User: The target is large ribosomal subunit protein bL20 from Mycoplasma mycoides subsp. mycoides SC.

Target sequence: MARVKYGKVKVTRARRKRWIKLAKGYFGTKKSSYKKAHEQVIRSMAYAFIGRKERKRDFRSLWIVRINAAVRPEGLSYSTFMHGLKLANININRKMLSELAINNNEEFKKIVKQAKKALNK

Starting nanobody: QVQLQESGGGLVQPGGSLRLSCAASGFTFSRYAMSWVRQAPGEGREWVSDILSSGIIKYYADSVKGRFTIARDNVKNTLYLLMDSLKSDDTAVYYCARADTTDDDDSAKLYWGQGTQVTVSS

The two are predicted to dock like this:
């Protein structure tokens, strides 16, 4: 049972060993420099973990705002547009839709037209 | 419950500057990315700028890069748009915006303020 008994514990131990190894990489300097480097590495790693979750949420919010701005001139709300894409079996994620809306509006309008046709059926 | 109130618009000459503000209430402002969108007379809404929740990462539309700066104060729950080198093409109603961040639905809700008018006249 050692293989499956503490998968969470094995991940934590491996993460801690990488931590210690990273800190040892800073140990080639004076003691005061080592302490400052160690603290900076810890702070940087904490910011990276927290930022990842917030960044995912943030980007989805941005994509939604951008898509909504682009479809309002066509008489659609974001929610209505996404529903129309679903009815049309068009499977494009929000990131790609937002990039099309900003960078290739001609292609974006074709997609909007397909969504409008599906909503009118 | 969610409230967004834009202010700071006005009449300005080309080359002038303005600072727009958006007071936010009814939600945890510091947890949300925010955007500025504008709508010129007779036109659709155009995305202007984004700022992520931490205030560090920012994005700008090509039409405003180098002239506009987005900022936020997470203590005062306020979003800003600093506009420099204004042109007549910048004449629009400016809105601050927030969308609900859900992982999996097509029914995300968007929140807008009432907007603030910016008029750049030569």
């Amino acid at each position: 049972m050692a293989r499956v008994k503490y998968g969470k514990v094995k991940v934590t131990r491996a993460r801690r060993k990488r931590w210690i190894k990273l800190a040892k990489g800073y140990f080639g300097t004076k003691k005061s420099s080592y302490k400052k480097a160690h603290e900076q590495v810890i702070r940087s790693m904490a910011y990276a973990f927290i930022g990842r979750k917030e960044r995912k949420r943030d980007f989805r919010s941005l994509w939604i705002v951008r898509i909504n701005a682009a479809v309002r001139p066509e008489g659609l709300s974001y929610s209505t547009f996404m529903h129309g894409l679903k009815l049309a079996n068009i499977n494009i994620n929000r990131k790609m839709l937002s990039e099309l809306a900003i960078n290739n509006n001609e292609e974006f309008k074709k997609i909007v037209k397909q969504a409008k046709k599906a909503l009118n059926k | 419950q969610v409230q967004l109130q834009e202010s700071g618009g006005g009449l300005v000459q080309p080359g002038g500057s303005l600072r727009l503000s958006c007071a936010a209430s009814g939600f945890t402002f510091s947890r949300y990315a925010m955007s500025w969108v504008r709508q010129a007379p007779g036109e659709g809404r155009e995305w202007v700028s984004d700022i992520l929740s931490s205030g560090i990462i920012k994005y700008y539309a090509d039409s405003v890069k180098g002239r506009f700066t987005i900022a936020r104060d997470n203590v005062k729950n306020t979003l800003y748009l600093l506009m420099d080198s204004l042109k007549s093409d910048d004449t629009a109603v400016y809105y601050c915006a927030r969308a609900d961040t859900t992982d999996d639905d097509d029914s995300a809700k968007l929140y807008w303020g009432q907007g603030t008018q910016v008029t750049v006249s030569s």

Advisor: Every structure and outcome here is a prediction, and none comes from measurement.

User: With each chain numbered sequentially, what does Arg31→Glu/Ser35→Phe/Thr101→Asp/Asp103→Trp do to the nanobody?

Advisor: Predicted binding is weaker. The binder has no reliable placement before or after these CDR1 and CDR3 substitutions, so contacts cannot explain the loss. The starting nanobody remains the template.

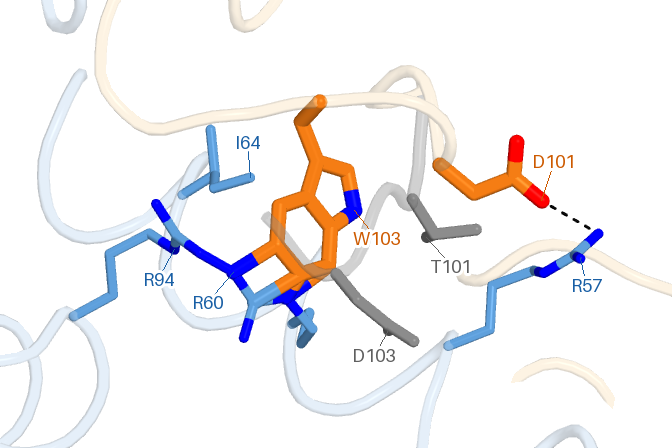
Asp103→Trp and Thr101→Asp are shown with target Arg57, Arg60 and Arg94, with old side chains gray, new ones orange and target residues blue. Only one of the repeated predictions is pictured each time, with dashes for its possible hydrogen bonds; a bond that most other predictions lack is treated as absent in the text.

User: What about Tyr32→Lys/Ala33→Tyr/Ala99→Trp/Leu110→Trp?

Advisor: This candidate underperforms the template in silico. It puts three large aromatics into CDR1 and CDR3, yet still finds no convincing position on the target.

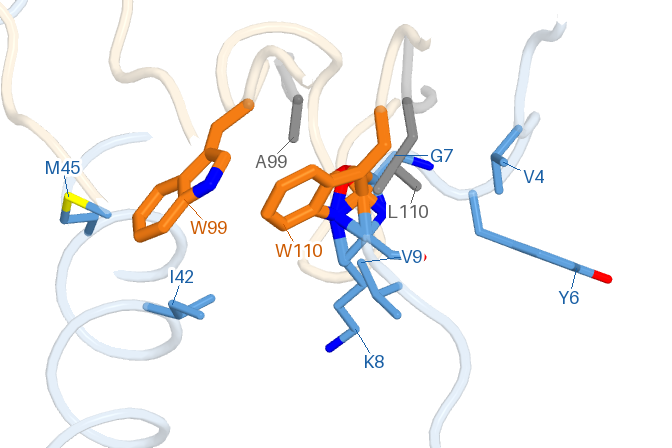
Leu110→Trp and Ala99→Trp appear with target Tyr6, Ile42 and Met45.

User: And Asp106→Ser/Ala108→Ser?

Advisor: Predicted binding is about the same. CDR3 loses a negative charge and gains two small hydroxyl groups, but its placement stays uncertain. The template is kept.

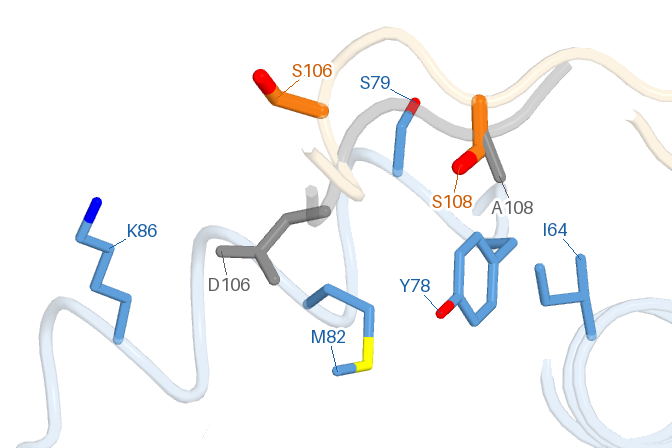
Ala108→Ser and Asp106→Ser are drawn with target Ile64, Tyr78 and Met82.

User: How does Asp103→Glu/Leu110→Trp fare?

Advisor: It is predicted to bind more weakly. CDR3 gets a longer acid and a bulky ring, with no trustworthy contacts to interpret. Both candidates carrying Trp110 lose ground, although neither isolates it.

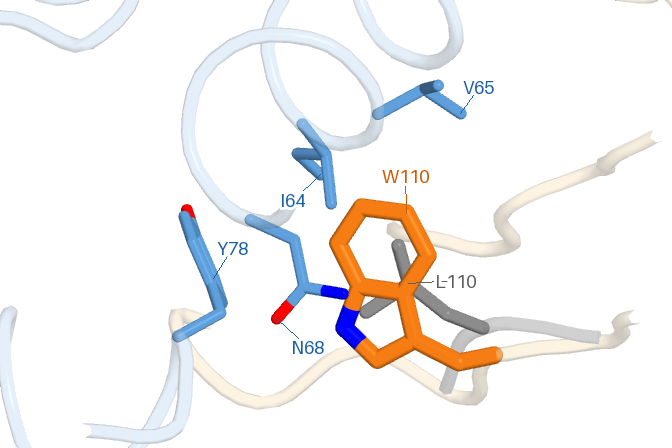
Leu110→Trp is shown with target Ile64, Val65 and Asn68.

User: What happens with Leu52→Phe/Ile56→Arg/Asp106→Tyr/Leu110→Val?

Advisor: The modelled interaction gets far stronger, and this becomes the template. The previously unplaced binder now settles against the target's helices. In CDR2, Phe52 packs against target Arg55, Asp58, Phe59 and Leu62, while Arg56 makes no lasting contact. In CDR3, Val110 meets target Ile64, Val65 and Asn68, and Tyr106 grazes target Ser79 and His83. A phenyl ring plausibly suits the nonpolar patch at Phe59 and Leu62, but the gain belongs to all four substitutions together.

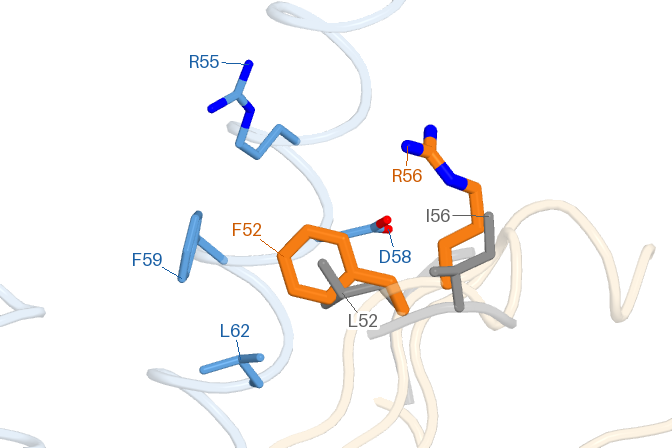
Leu52→Phe and Ile56→Arg appear with target Arg55, Asp58, Phe59 and Leu62.

User: What does Asp103→Ile/Tyr106→Gln do?

Advisor: Predicted binding hardly changes, so the template stays. Binder Asp103 forms a salt bridge with target Arg60, whereas Ile103 has no stable partner. Gln106 rests on target Met82, replacing the tyrosine's faint contacts. Binder Asp105 picks up a salt bridge to Arg60, which may offset the lost one.

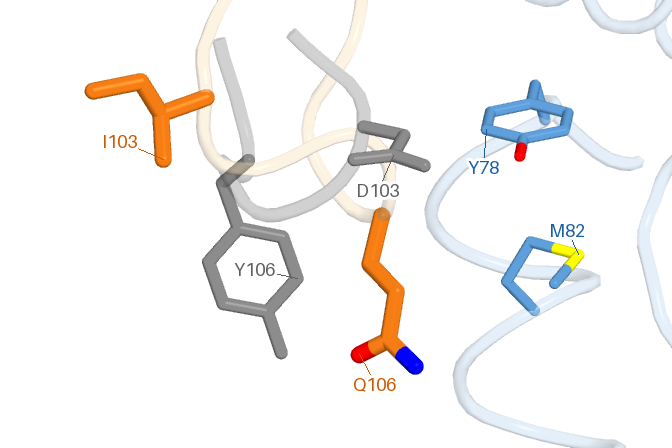
Tyr106→Gln and Asp103→Ile are drawn with target Tyr78 and Met82.

User: And Arg56→Lys/Val110→Leu?

Advisor: It performs about as well as the template in silico and is not adopted. Neither basic residue at binder position 56 holds onto the target, and Leu110 meets the same target residues as valine: Ile64, Val65 and Asn68. Since leucine is the original residue, valine is probably not essential to the earlier gain.

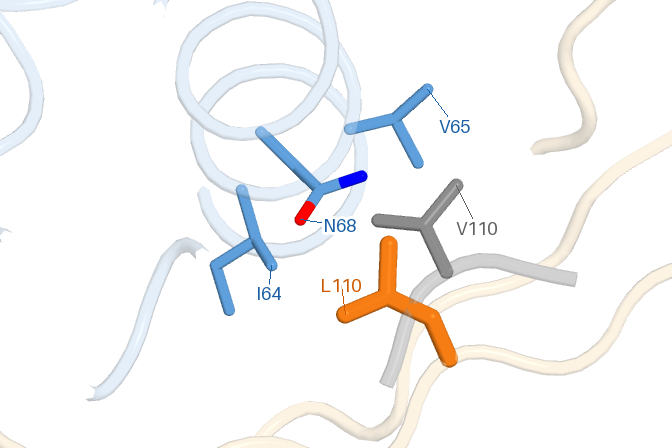
Val110→Leu is shown with target Ile64, Val65 and Asn68.

User: How about Ser35→Met/Thr101→Tyr?

Advisor: The modelled interaction is roughly unchanged, and the template stands. In CDR1, Met35 keeps serine's contact with target Val65 and also reaches Ser61 and Leu62. Binder Thr101 lies against target Arg57 and makes a backbone hydrogen bond to Arg60; Tyr101 instead bonds to the Arg57 backbone and covers Arg60, Ser61 and Ile64. Binder Asp103 loses its salt bridge, perhaps cancelling the extra packing.

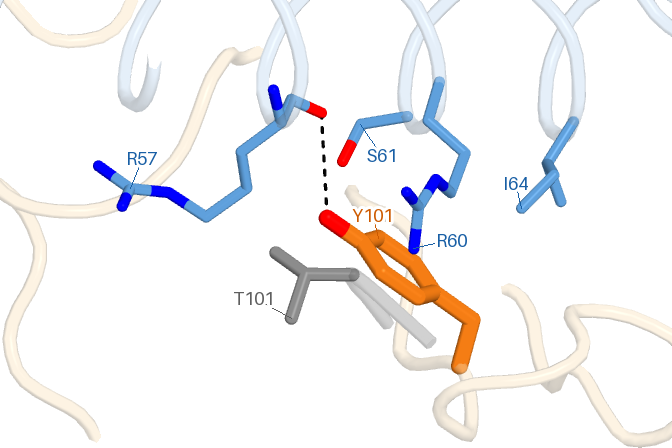
Thr101→Tyr appears with target Arg57, Arg60, Ser61 and Ile64.

User: What comes of Ala99→Asn/Tyr106→Gln?

Advisor: The pair is predicted to destabilize the complex greatly. In the template, Ala99 of CDR3 sits against target Ser61 and Ile64, while this candidate cannot be placed reliably. Gln106 is tolerated alongside Ile103, so suspicion falls on Asn99, which may be too large or polar for a methyl group's space.

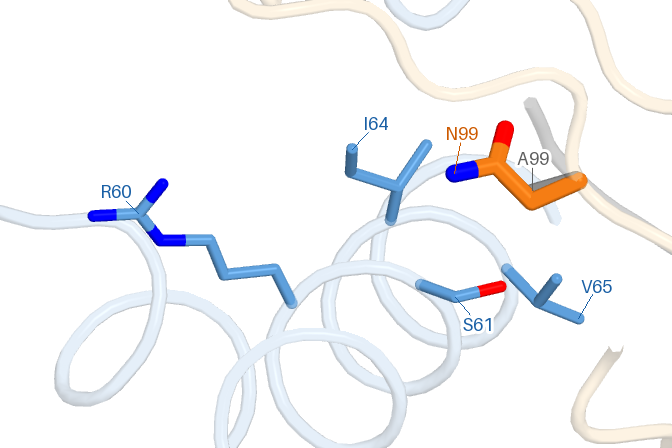
Ala99→Asn is drawn with target Arg60, Ser61, Ile64 and Val65.

User: And Ser35→Val/Phe52→Asn/Ala99→Thr/Tyr106→Trp?

Advisor: Predicted binding is far weaker, with no dependable arrangement left. Asn52 removes the ring that lies on target Phe59 and Leu62, and Thr99 adds a branched side chain where alanine meets target Ser61. Either could hurt, as could the added bulk at binder positions 35 and 106.

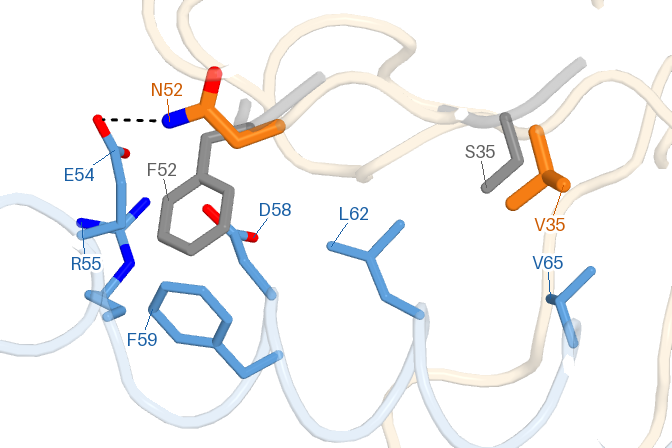
Phe52→Asn and Ser35→Val appear with target Phe59, Leu62 and Val65.

User: What about Ser35→Tyr/Thr101→Gln/Tyr106→His/Val110→Tyr?

Advisor: This candidate is predicted to bind much more weakly, and its position becomes uncertain. Binder Ser35 and Val110 both touch target Val65 in the template, so two tyrosines might crowd that spot. The effects of Gln101 and His106 cannot be separated out.

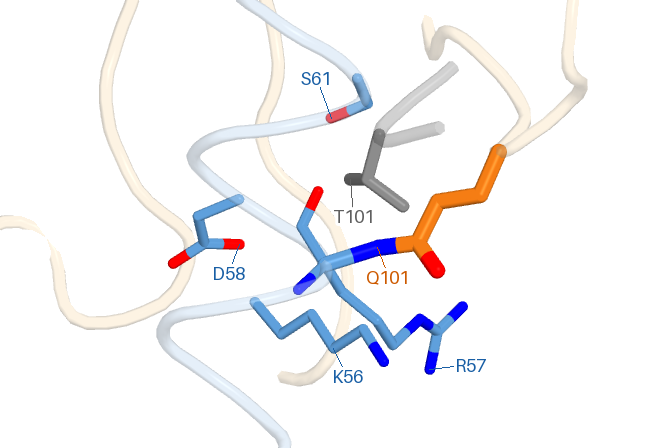
Thr101→Gln is shown with target Lys56, Arg57, Asp58 and Ser61.

User: How does Thr101→Asp/Ser107→Arg compare?

Advisor: Predicted binding is stronger, and both substitutions enter the template. Asp101 still lies against target Arg57, though threonine's backbone hydrogen bond to target Arg60 is gone. Arg107 brushes target Ser79, where serine has no steady contact. Elsewhere in CDR3, Thr102 gains a backbone hydrogen bond to Arg60, and Asp105 packs against and hydrogen-bonds to target Tyr78. An acid plausibly suits the nearby arginines, but neither substitution is tested alone.

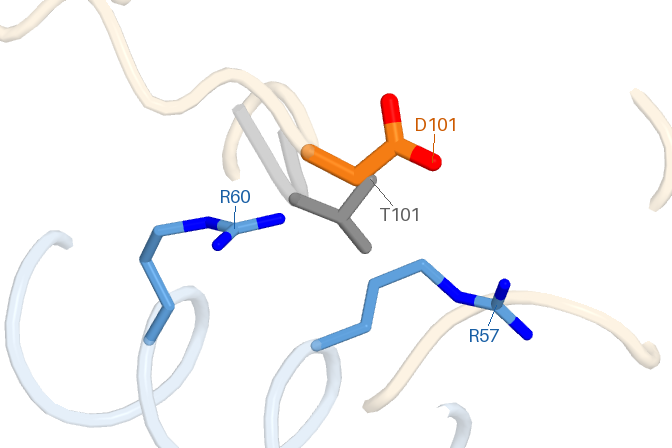
Thr101→Asp appears with target Arg57 and Arg60.

User: What does Ala99→Phe/Val110→Thr do?

Advisor: The modelled interaction gets far weaker, and no credible pose remains. The template's Ala99 and Val110 face the target stretch around Ile64. Phenylalanine may not fit there, while threonine swaps one of valine's methyl groups for a hydroxyl beside a largely nonpolar surface.

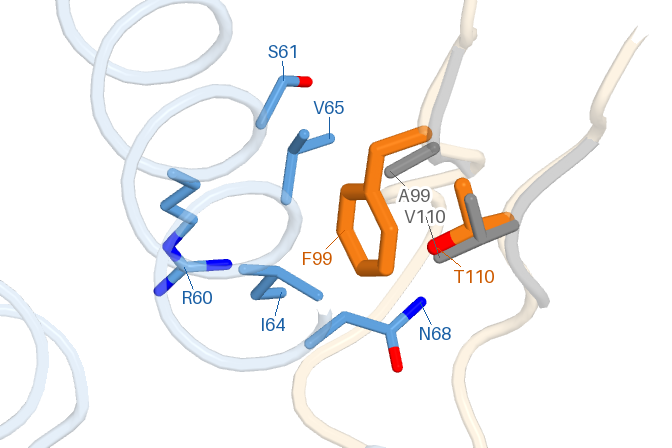
Ala99→Phe and Val110→Thr are drawn with target Ser61, Ile64, Val65 and Asn68.

User: And Phe52→Asp/Ala99→Leu?

Advisor: It underperforms by a wide margin in silico and has no reliable placement. Asp52 puts a negative charge where the ring meets target Asp58 and Phe59, probably losing packing and adding repulsion. Leu99 is nonpolar like alanine, so any harm from it more likely reflects size.

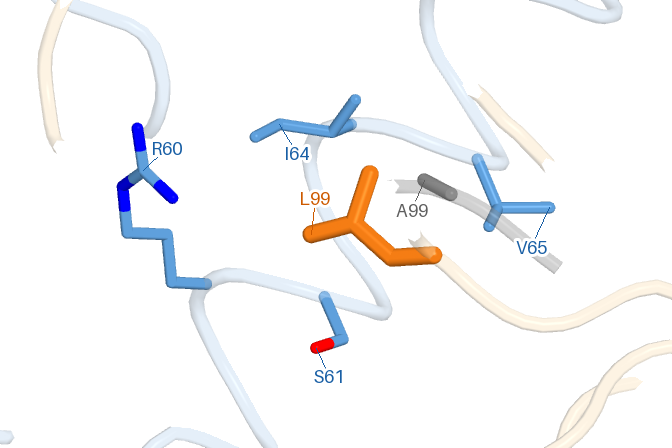
Ala99→Leu is shown with target Arg60, Ser61, Ile64 and Val65.

User: What happens with Ala33→Leu/Ser53→Tyr?

Advisor: Predicted binding is much weaker. The local contacts explain little: Leu33 in CDR1 touches target Asp58 and Leu62 as alanine does, and Tyr53 in CDR2 still hydrogen-bonds to Asp58, though without serine's backbone bond. However, binder Phe52 loses target Arg55 and Asp58, binder Ser35 loses Val65, and binder Arg56 now reaches Val41 and Met45. This suggests that the added bulk shifts the whole nanobody.

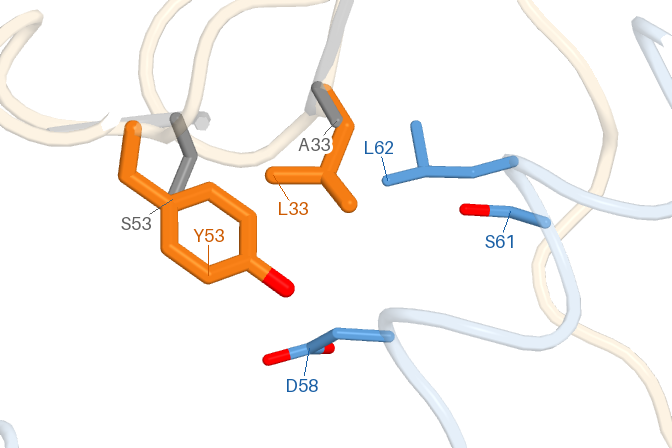
Ala33→Leu and Ser53→Tyr appear with target Asp58, Ser61 and Leu62.

User: How about Phe52→Asp/Ala99→Leu/Arg107→Ser/Val110→Leu?

Advisor: These are predicted to destabilize the complex severely, leaving its geometry unresolved. Restoring the binder's original Ser107 and Leu110 does not rescue Asp52 and Leu99, which again probably disrupt packing around target Phe59 and Ile64.

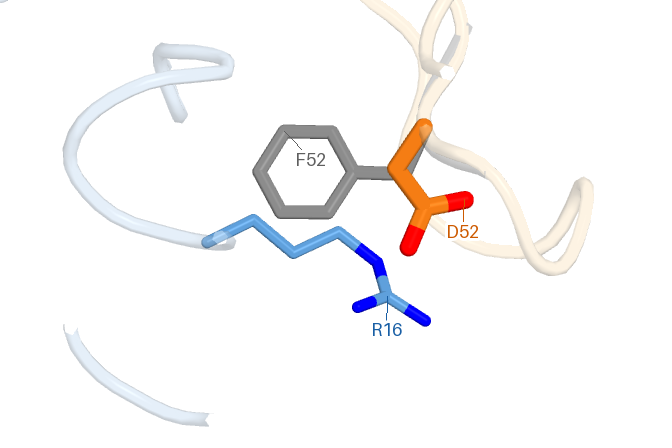
Phe52→Asp is drawn with target Arg16, with the old binder overlaid on the new pose.

User: What about Ser53→His/Ala108→Thr?

Advisor: This candidate is predicted to bind slightly more tightly and becomes the template. His53 keeps both of serine's hydrogen bonds to target Asp58 and adds packing against Glu54 and Asp58. In CDR3, Thr108 retains alanine's contact with target Tyr78 and also reaches Ile64. The salt bridge to target Arg60 passes from binder Asp103 to Asp105. Modest growth that preserves existing bonds may explain the small gain.

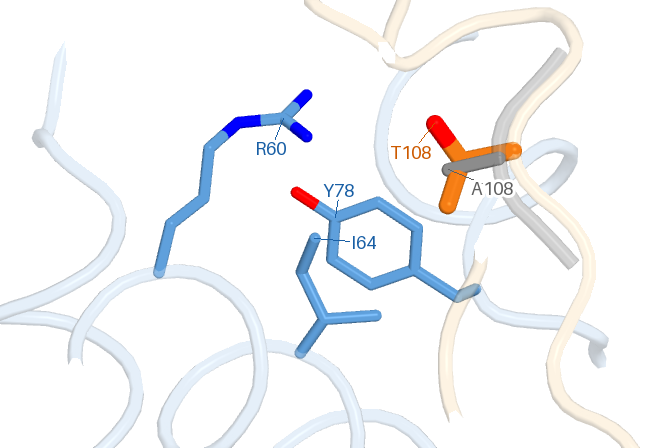
Ala108→Thr is shown with target Arg60, Ile64 and Tyr78.

User: And Phe52→Gln/Asp103→Phe?

Advisor: The modelled interaction gets weaker. Gln52 touches only target Asp58, giving up the ring's contacts with Arg55, Phe59 and Leu62. Binder position 103 only skims the target either way. Binder His53 also loses its backbone bond to Asp58, and Asp101 its salt bridge to target Arg57. The missing ring at 52 is the likelier cause, though it is not isolated.

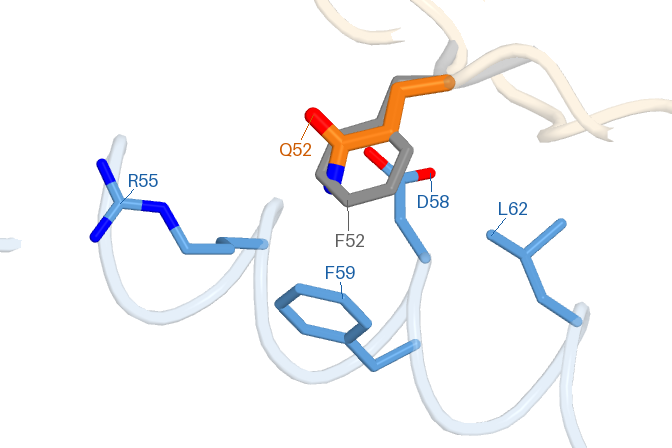
Phe52→Gln appears with target Arg55, Asp58, Phe59 and Leu62.

User: Which design comes out best overall?

Advisor: The template carrying Leu52→Phe/Ser53→His/Ile56→Arg/Thr101→Asp/Asp106→Tyr/Ser107→Arg/Ala108→Thr/Leu110→Val. Its predicted binding is far stronger than the starting nanobody's, with moderate confidence in the interface.

Final sequence: QVQLQESGGGLVQPGGSLRLSCAASGFTFSRYAMSWVRQAPGEGREWVSDIFHSGRIKYYADSVKGRFTIARDNVKNTLYLLMDSLKSDDTAVYYCARADDTDDDYRTKVYWGQGTQVTVSS

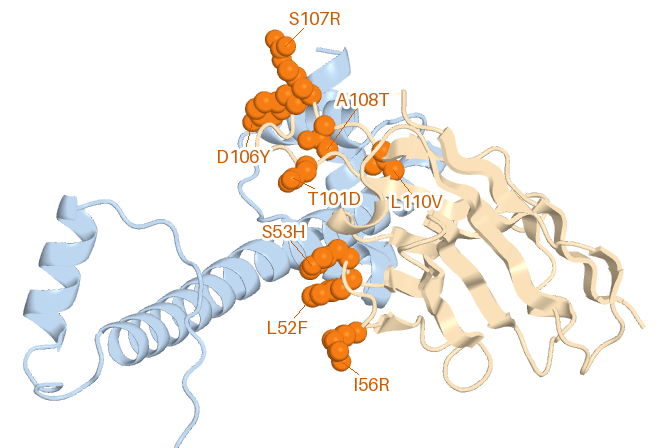
The whole final complex shows the target in pale blue and the binder in pale orange, with side chains that differ from the start as orange spheres.

User: What does this target want from a binder?

Advisor: The predictions favor nonpolar packing along the target's helical face, with acids beside its arginines. In CDR2, they favor aromatic Phe52 against target Phe59 and Leu62, and histidine or serine at 53 to hydrogen-bond with target Asp58. Binder Asp50 pairs with target Arg66, Asp101 with Arg57, and Asp105 with Arg60 and Arg94.

Around target Ser61, Ile64 and Asn68, they favor compact CDR3 side chains: alanine at 99, threonine or alanine at 108, and valine or leucine at 110. Framework Trp47 and Trp112 add packing at target Arg66 and Asn68, respectively, though neither is varied. Binder positions 56, 103 and 106 appear more forgiving.

The predictions argue against polar replacements for Phe52, anything larger than alanine at 99, aromatics at 110, and bulk at 33 and 53 together. Every candidate with one of these features underperforms in silico, but each carries several substitutions, so the rules for single positions remain inferences.